# Substitutions in a minibinder against a chalcone isomerase family protein

Target, a chalcone isomerase family protein: MRSALLALLLFLLLPLTARAEGTGELPAEIRDAGDWQLKGSARLRVYLFHVYDGALWAPDGEWGWEQPFVLDFKYARNLKGEDIAERGAKEMKELGHCDLLEDCWLDEQKQAFPDVSDGDRITGWYRPGESVRFYFNGEFRHEVDDPDFARPFFEIWLSEHTTAPAFRRRLLGK

Starting binder: MFELNKEDKKILKKVRKLLKKNGISMEDFSTVLIFMNKDGSIEELIEKAKTIDVKEIRKKYGKKVDEFLKFIE

Folding the sequences together gives this model.
């Protein structure tokens, strides 16, 4: 009877001590900059085809354009970085941005987006009034040090006029 | 648009098989897929394609449907 009680206590403690997954998901620089909570996550499909999973992280779980936030993407297929960047510029133009910018930050986006394989992660840190920082598999890759880029870029996913309204709703936890 | 990988082609093969079994054209299925904005399973979309006025919907979404049909050729 005494051995059964000790086994029960060890069993209850073991599961609690073995869990640490969520704390290591964001790049270390981002983790150190705030108390990020998951707002929501969603799978993006183009037609029937899985492209990536996205996650929105926000301070205290409260999202808004006046606060920093993080979009984290885990790709489900191989894509060329140039195609990702060209798609980004196209989506920003379709939302009504870049009427005065010939390339819609295309060269910056080409530097931000490497070629990706299935399972690769790209993380974008929205820093309102400052910049966007991009990470590839947890490592810093590129910063667009232009505050005018930051909101138009993230509007691709988070505008009320996004082409992916179901994805946006799920990112926002709705 | 991206290239279709092995998983995508497997999904399309399943879709084509189910469409043939149910007597639904790929055009009608694709119209419902685009109209529903991809909410639902393949089976749910097929059932919807049997009951909805696909011809009327295609008038509005025809360009997007044609783009999708070309993409999966």
């Amino acid at each position: 009877m005494r051995s059964a009680l000790l086994a029960l206590l060890l069993f209850l403690l073991l599961p609690l001590t073995a869990r640490a997954e969520g704390t290591g998901e964001l790049p270390a620089e981002i983790r150190d900059a705030g108390d990020w909570q998951l707002k929501g996550s969603a799978r993006l499909r183009v037609y029937l085809f899985h492209v990536y999973d996205g996650a929105l992280w926000a301070p205290d779980g409260e999202w808004g354009w006046e606060q920093p936030f993080v979009l984290d993407f885990k790709y489900a297929r191989n894509l060329k970085g140039e195609d990702i960047a060209e798609r980004g510029a196209k989506e920003m133009k379709e939302l009504g941005h870049c009427d005065l910018l010939e390339d819609c930050w295309l060269d910056e986006q080409k530097q931000a987006f490497p070629d990706v394989s299935d399972g690769d992660r790209i993380t974008g840190w929205y820093r309102p009034g400052e910049s966007v920082r991009f990470y590839f598999n947890g490592e810093f890759r590129h910063e667009v040090d232009d505050p005018d880029f930051a909101r138009p870029f993230f509007e691709i996913w988070l505008s009320e006029h996004t082409t992916a309204p179901a994805f946006r709703r799920r990112l926002l936890g709705k | 648009m991206f290239e279709l990988n092995k998983e995508d082609k497997k999904i399309l093969k399943k879709v084509r098989k189910l469409l043939k079994k149910n007597g639904i054209s790929m055009e009608d299925f694709s119209t419902v897929l685009i109209f529903m904005n991809k909410d639902g399973s393949i089976e749910e979309l097929i059932e919807k394609a049997k009951t909805i006025d696909v011809k009327e919907i295609r008038k509005k979404y025809g360009k997007k449907v044609d783009e999708f049909l070309k993409f999966i050729e």

All structures described here, and all gains, losses and ties in binding, are computed estimates rather than measurements.

## F2A

Binder residue F2, in the N-terminal loop, packs against target V46, F49, V51, R77 and L79. With F2A in place, the binder is predicted to fall far short of the starting design, which remains the incumbent, or best design so far. The variant has no reliable placement on the target, probably because a methyl group cannot fill the largely hydrophobic site that held the ring.

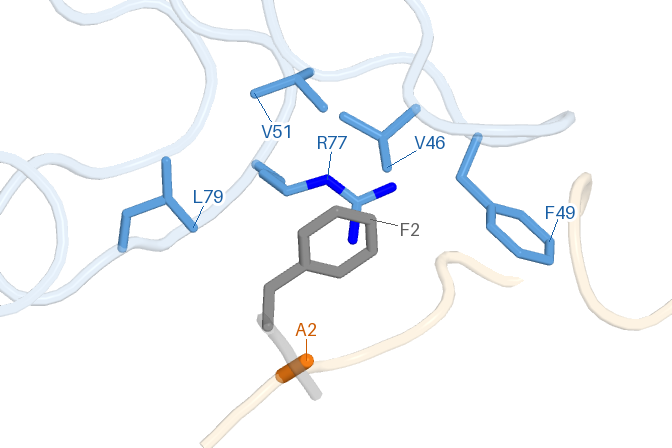
F2A overlaid on the earlier pose, with the old side chain gray, the new one orange and target V46, F49, V51, R77 and L79 blue. The close-ups each come from a single predicted structure, whose polar contacts are dashed; the text follows the consensus of the predictions, so the two can differ.

## D8L

In the binder's first helix, D8 lies against target F49 and forms a salt bridge with target R77. D8L strongly disfavors predicted binding and is dropped. The complex cannot be modeled with confidence, which suggests that added hydrophobicity does not make up for the lost charge pair.

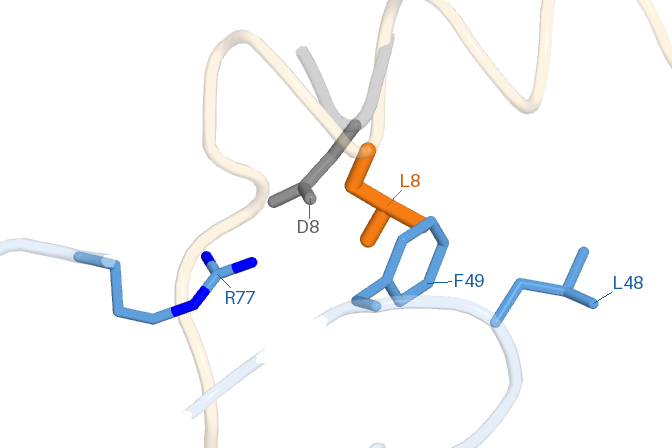
D8L overlaid on the earlier pose, with target L48, F49 and R77.

## K38E/F71Y

Binder loop residue K38 rests on target R45 and Y47, while F71, in the fourth helix, touches target F49. When K38E/F71Y is modeled, the complex is stabilized, and this variant becomes the incumbent.

The binder shifts position. Its Y71 reaches both target Y47 and F49, and its N37 gains a hydrogen bond to the backbone of target T163, while E38 has no persistent contact. Wider aromatic packing or an acid near the target's arginines could each help, but their contributions are not separated.

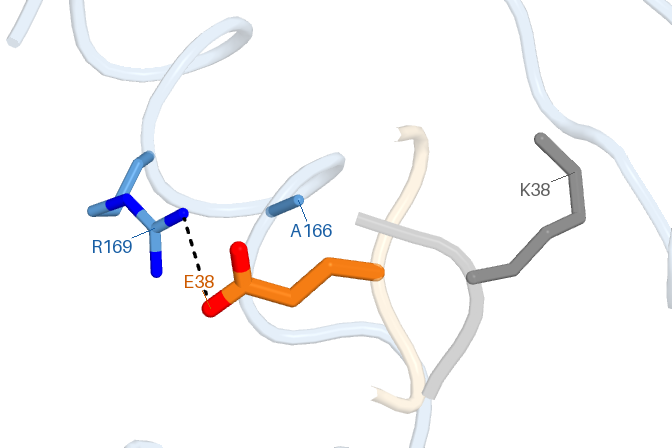
K38E near target A166 and R169, with the old binder overlaid on the new pose.

## F2Y/V15M

Binder F2 occupies the site around target V46 and V51, and V15, in the first helix, only grazes target L48. The prediction for F2Y/V15M is far worse than for the incumbent, so neither substitution is kept.

Y2 retains most of the ring's neighbors but loses target F49, and M15 still only brushes target L48. Binder I11 gains target F49, while binder M1 leaves target V46. The hydroxyl may suit the hydrophobic site poorly, though V15M could share the blame.

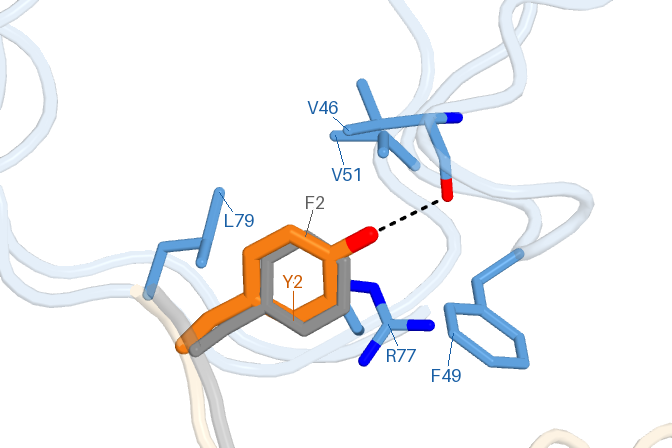
F2Y with target V46, F49, V51, R77 and L79.

## K64E

K64, in the binder's fourth helix, has no lasting contact with the target. Variant K64E behaves in the model as roughly equivalent to the incumbent and is not adopted. E64 also lacks a lasting contact, which likely explains why the charge reversal matters so little.

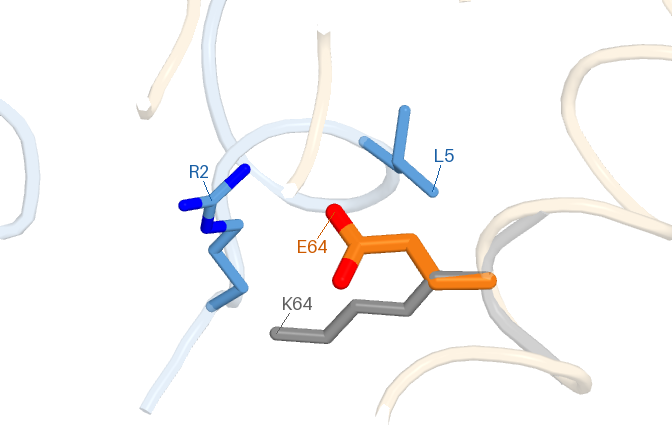
K64E near target R2 and L5, with the old binder overlaid on the new pose.

## F2G/E38R

This variant replaces binder F2, which sits against target V46, F49 and their neighbors, and binder E38, which has no persistent partner. F2G/E38R is predicted to make the binder less sticky toward the target and is set aside.

Neither new residue holds a contact, and the pose moves. Binder M1 leaves target Y47, packs against target F49 and forms a backbone hydrogen bond with target R77. This partial replacement of the ring may explain why the loss is milder than with F2A.

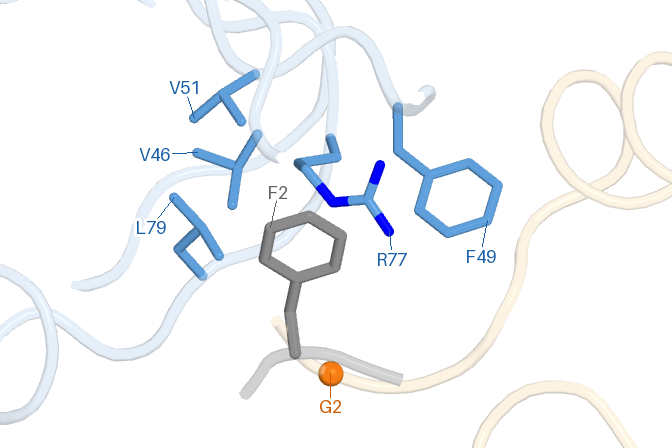
F2G with target V46, F49, V51, R77 and L79.

## F2Y/I11Y

Binder F2 fills its hydrophobic site, and I11, in the first helix, contacts target L48. With F2Y/I11Y in place, the modeled binder badly underperforms the incumbent, which stays.

Y2 trades target V46, F49 and R77 for R87, keeping V51 and L79. Y11 stays on target L48, which binder F68 now also reaches, but binder L12 loses target F49. Both F2Y variants thus lose the ring's contact with F49, which points to a poor fit, although neither tests tyrosine alone.

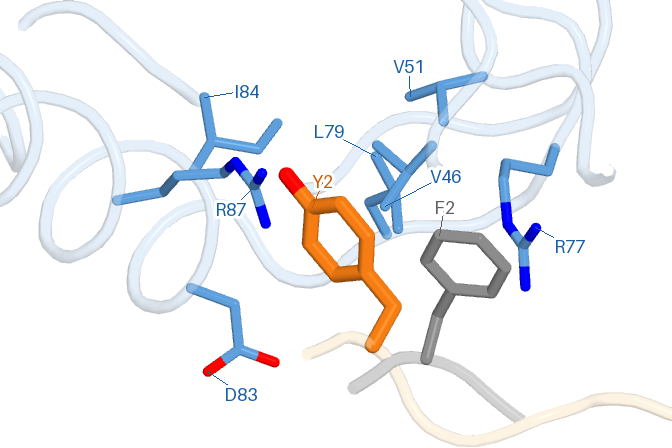
F2Y with target V46, V51, R77, L79, D83, I84 and R87.

## D8M

Binder D8 pairs with target R77 beside target F49. D8M heavily disfavors computed binding and is discarded. As with leucine, no dependable pose emerges. A flexible hydrophobic side chain does no better than a branched one, supporting the inference that this position needs its negative charge.

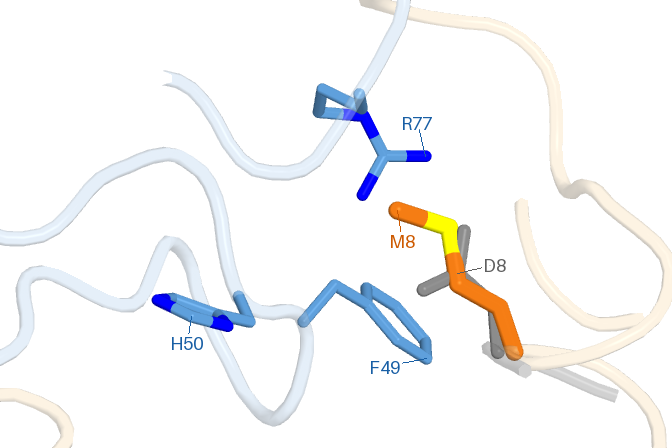
D8M overlaid on the earlier pose, with target F49, H50 and R77.

## D39W

In the incumbent, binder loop residue D39 forms a salt bridge with target R170. When D39W is modeled, the complex is severely destabilized, and the aspartate is retained.

W39 merely skims target R169, and the binder moves, with its F29, V32 and M36 meeting target L9 or L13. Binder E3 and N37 lose their hydrogen bonds to target R77 and T163, and binder Y71 leaves target F49. The salt bridge probably helps fix the binder's orientation, which a bulky neutral ring cannot do.

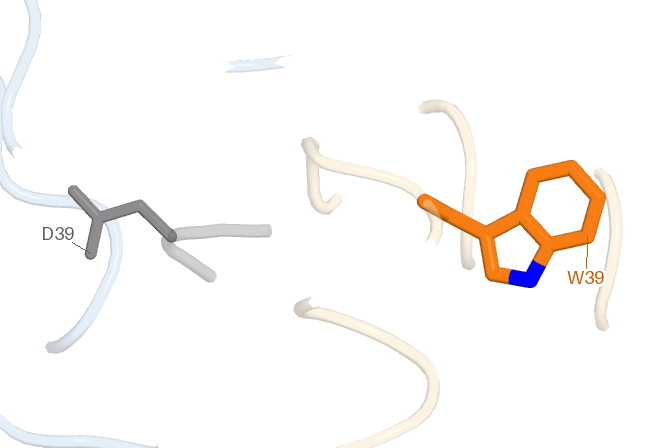
D39W with the old binder overlaid on the new pose and no target residue close enough to draw.

## G40L

G40 lies in the same binder loop and makes no sustained contact with the target. G40L is predicted to bind better than the incumbent and takes its place.

L40 makes no sustained contact either, so direct packing does not explain the gain. Replacing glycine may restrict the loop and help position its acidic residues. Consistent with this, binder E38 forms a salt bridge with target R169 in the new incumbent.

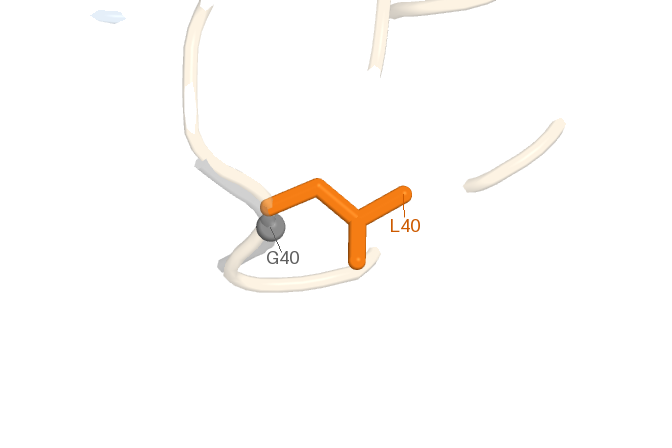
G40L, with no target residue close enough to draw.

## M26P/L40V

Neither M26, in the binder's second helix, nor binder L40 is in steady contact with the target. Variant M26P/L40V behaves as a weaker binder in the prediction and is not carried forward.

Both new residues also stay off the target. Binder E67 gains a hydrogen bond to target Y47, and binder F68 gains target L48 and F49, while binder I72 loses F49. These contacts do not explain the decline. Proline may disturb the helix, or valine may shape the loop less well than leucine.

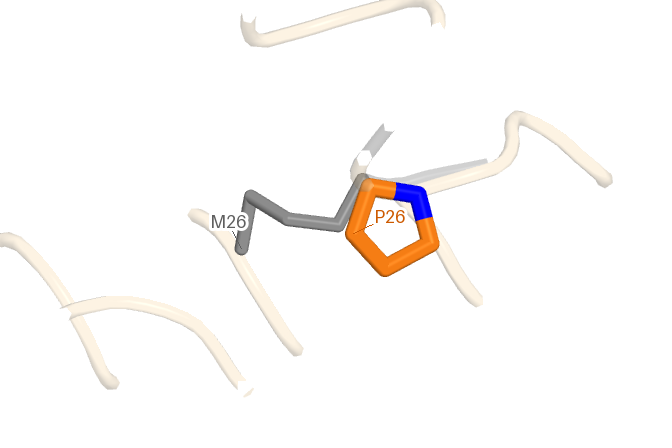
M26P, with no target residue close enough to draw.

## L33S

L33, in the binder's second helix, packs against target Y47 and L48. L33S renders the modeled binder far less sticky and is rejected. S33 has only a marginal contact with target L48, and new packing between binder F68 and target F49 does not compensate. A small polar residue probably leaves this hydrophobic stretch of target loop poorly covered.

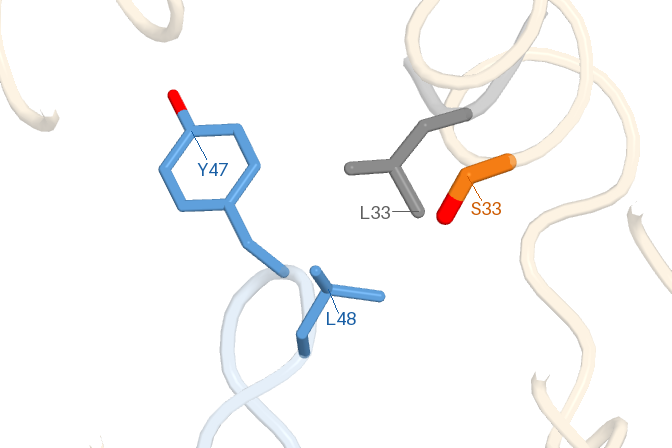
L33S with target Y47 and L48.

## Y71R

Binder Y71 contacts the rings of target Y47 and F49. With Y71R in place, the binder is expected to underperform the incumbent, so tyrosine stays. R71 finds no stable partner, although binder F68 picks up target F49. The site appears to prefer an aromatic ring, as both phenylalanine and tyrosine make contact here.

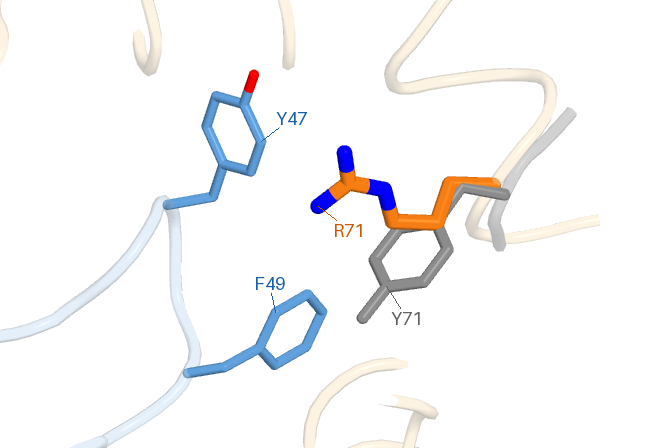
Y71R with target Y47 and F49.

## E3Q/E38R

Binder loop residue E3 forms a hydrogen bond to target R77 through its backbone, and binder E38 pairs with target R169. E3Q/E38R disfavors predicted binding, and both glutamates are kept.

Q3 makes only slight contact with target R77, and R38 holds none with the target. Both substitutions remove negative charge near target arginines, and R38 may also be repelled, so either could account for the loss.

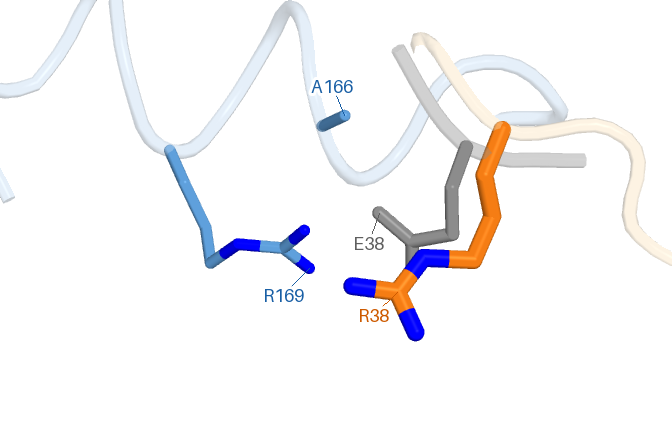
E38R with target A166 and R169.

## F29I/E38G

F29, in the binder's second helix, rests on target L48, while binder E38 bridges to target R169. When F29I/E38G is modeled, the complex is greatly destabilized, and the incumbent stands.

I29 no longer holds target L48, G38 just grazes target Y47, and binder E3 loses its hydrogen bond to target R77. Lost packing, lost charge and a more flexible loop could all contribute.

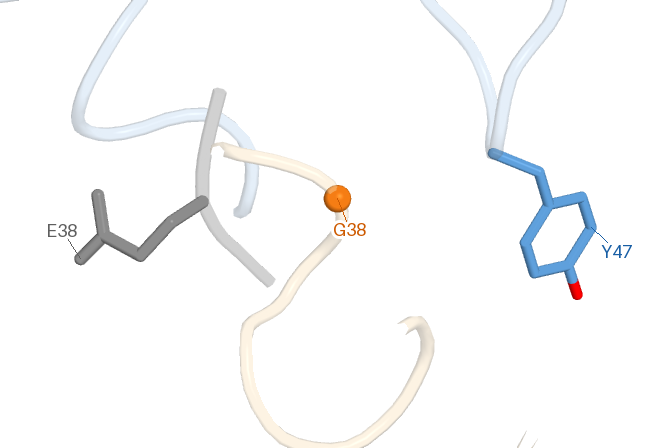
E38G near target Y47, with the old binder overlaid on the new pose.

## E38V

Here binder E38, the partner of target R169, is replaced alone. The computed binding of E38V is worse than the incumbent's, and the substitution is dropped. V38 has no persistent contact with the target. This result suggests that the glutamate's charge is useful in itself, in agreement with the arginine and glycine variants.

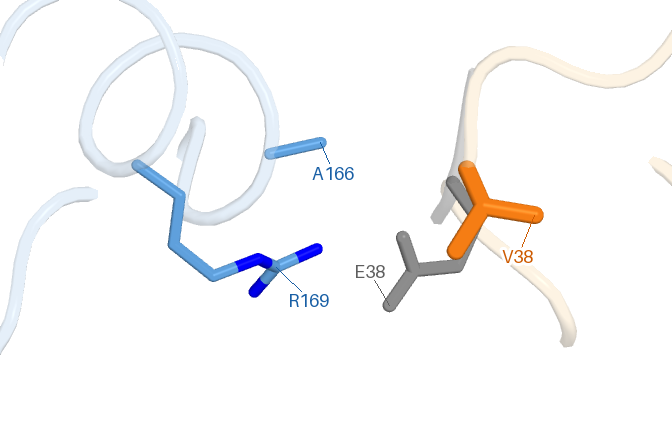
E38V with target A166 and R169.

## L12D/L33I

L12, in the binder's first helix, packs against target F49, and binder L33 covers target Y47 and L48. Variant L12D/L33I behaves as a severely compromised binder in the model and is not kept.

D12 loses contact with the target, whereas I33 keeps both partners. Binder F29, N37 and I42 gain target Y47, P165 and L48, respectively, but binder I34, D39 and Y71 lose target Y47, R170 and F49. A charge in place of hydrophobic packing is the likelier cause, although L33I is not tested separately.

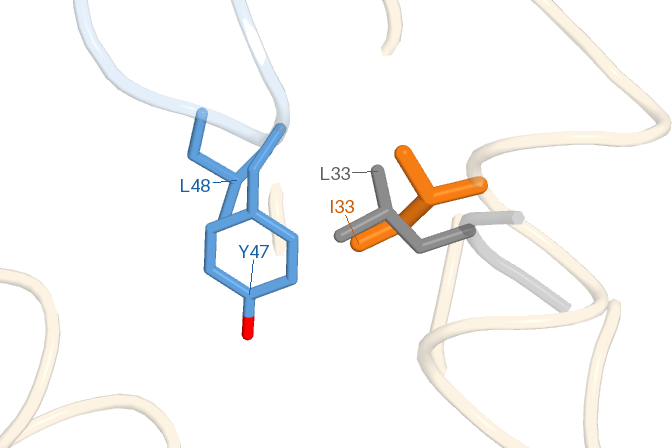
L33I with target Y47 and L48.

## Final design

The best design carries K38E/G40L/F71Y. It has a confidently modeled interface and is predicted to bind far better than the starting design.

Final binder: MFELNKEDKKILKKVRKLLKKNGISMEDFSTVLIFMNEDLSIEELIEKAKTIDVKEIRKKYGKKVDEFLKYIE

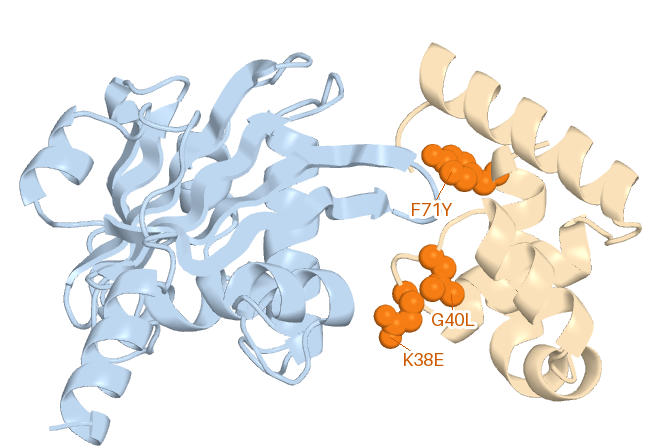
The final complex, with the target pale blue, the binder pale orange and side chains that differ from the start as orange spheres.

## What the target wants from a binder

The predictions favor hydrophobic coverage of target V46, Y47, L48, F49 and V51. On the binder, this calls for phenylalanine at position 2, a large nonpolar residue such as leucine at 33 and an aromatic ring at 71. Binder L4, I11, L12, F29, I34, F68 and I72 complete this surface, although none is tested alone.

Around that patch, the predictions favor acids facing the target's arginines. Binder D8 pairs with target R77, binder E38 with target R169, and binder D39 with target R45 and R170. Hydrogen bonds from binder E3 to target R77 and from binder N37 to target T163 add to these. Leucine is preferred over glycine at binder position 40, apparently for an indirect reason, while charge reversal at 64 makes little difference.

The substitutions to avoid, by these predictions, are those that shrink the hydrophobic anchors, make them polar or charged, or replace the acids at binder positions 8, 38 and 39 with neutral or basic residues. Even tyrosine at position 2 appears only in variants with much poorer predicted binding.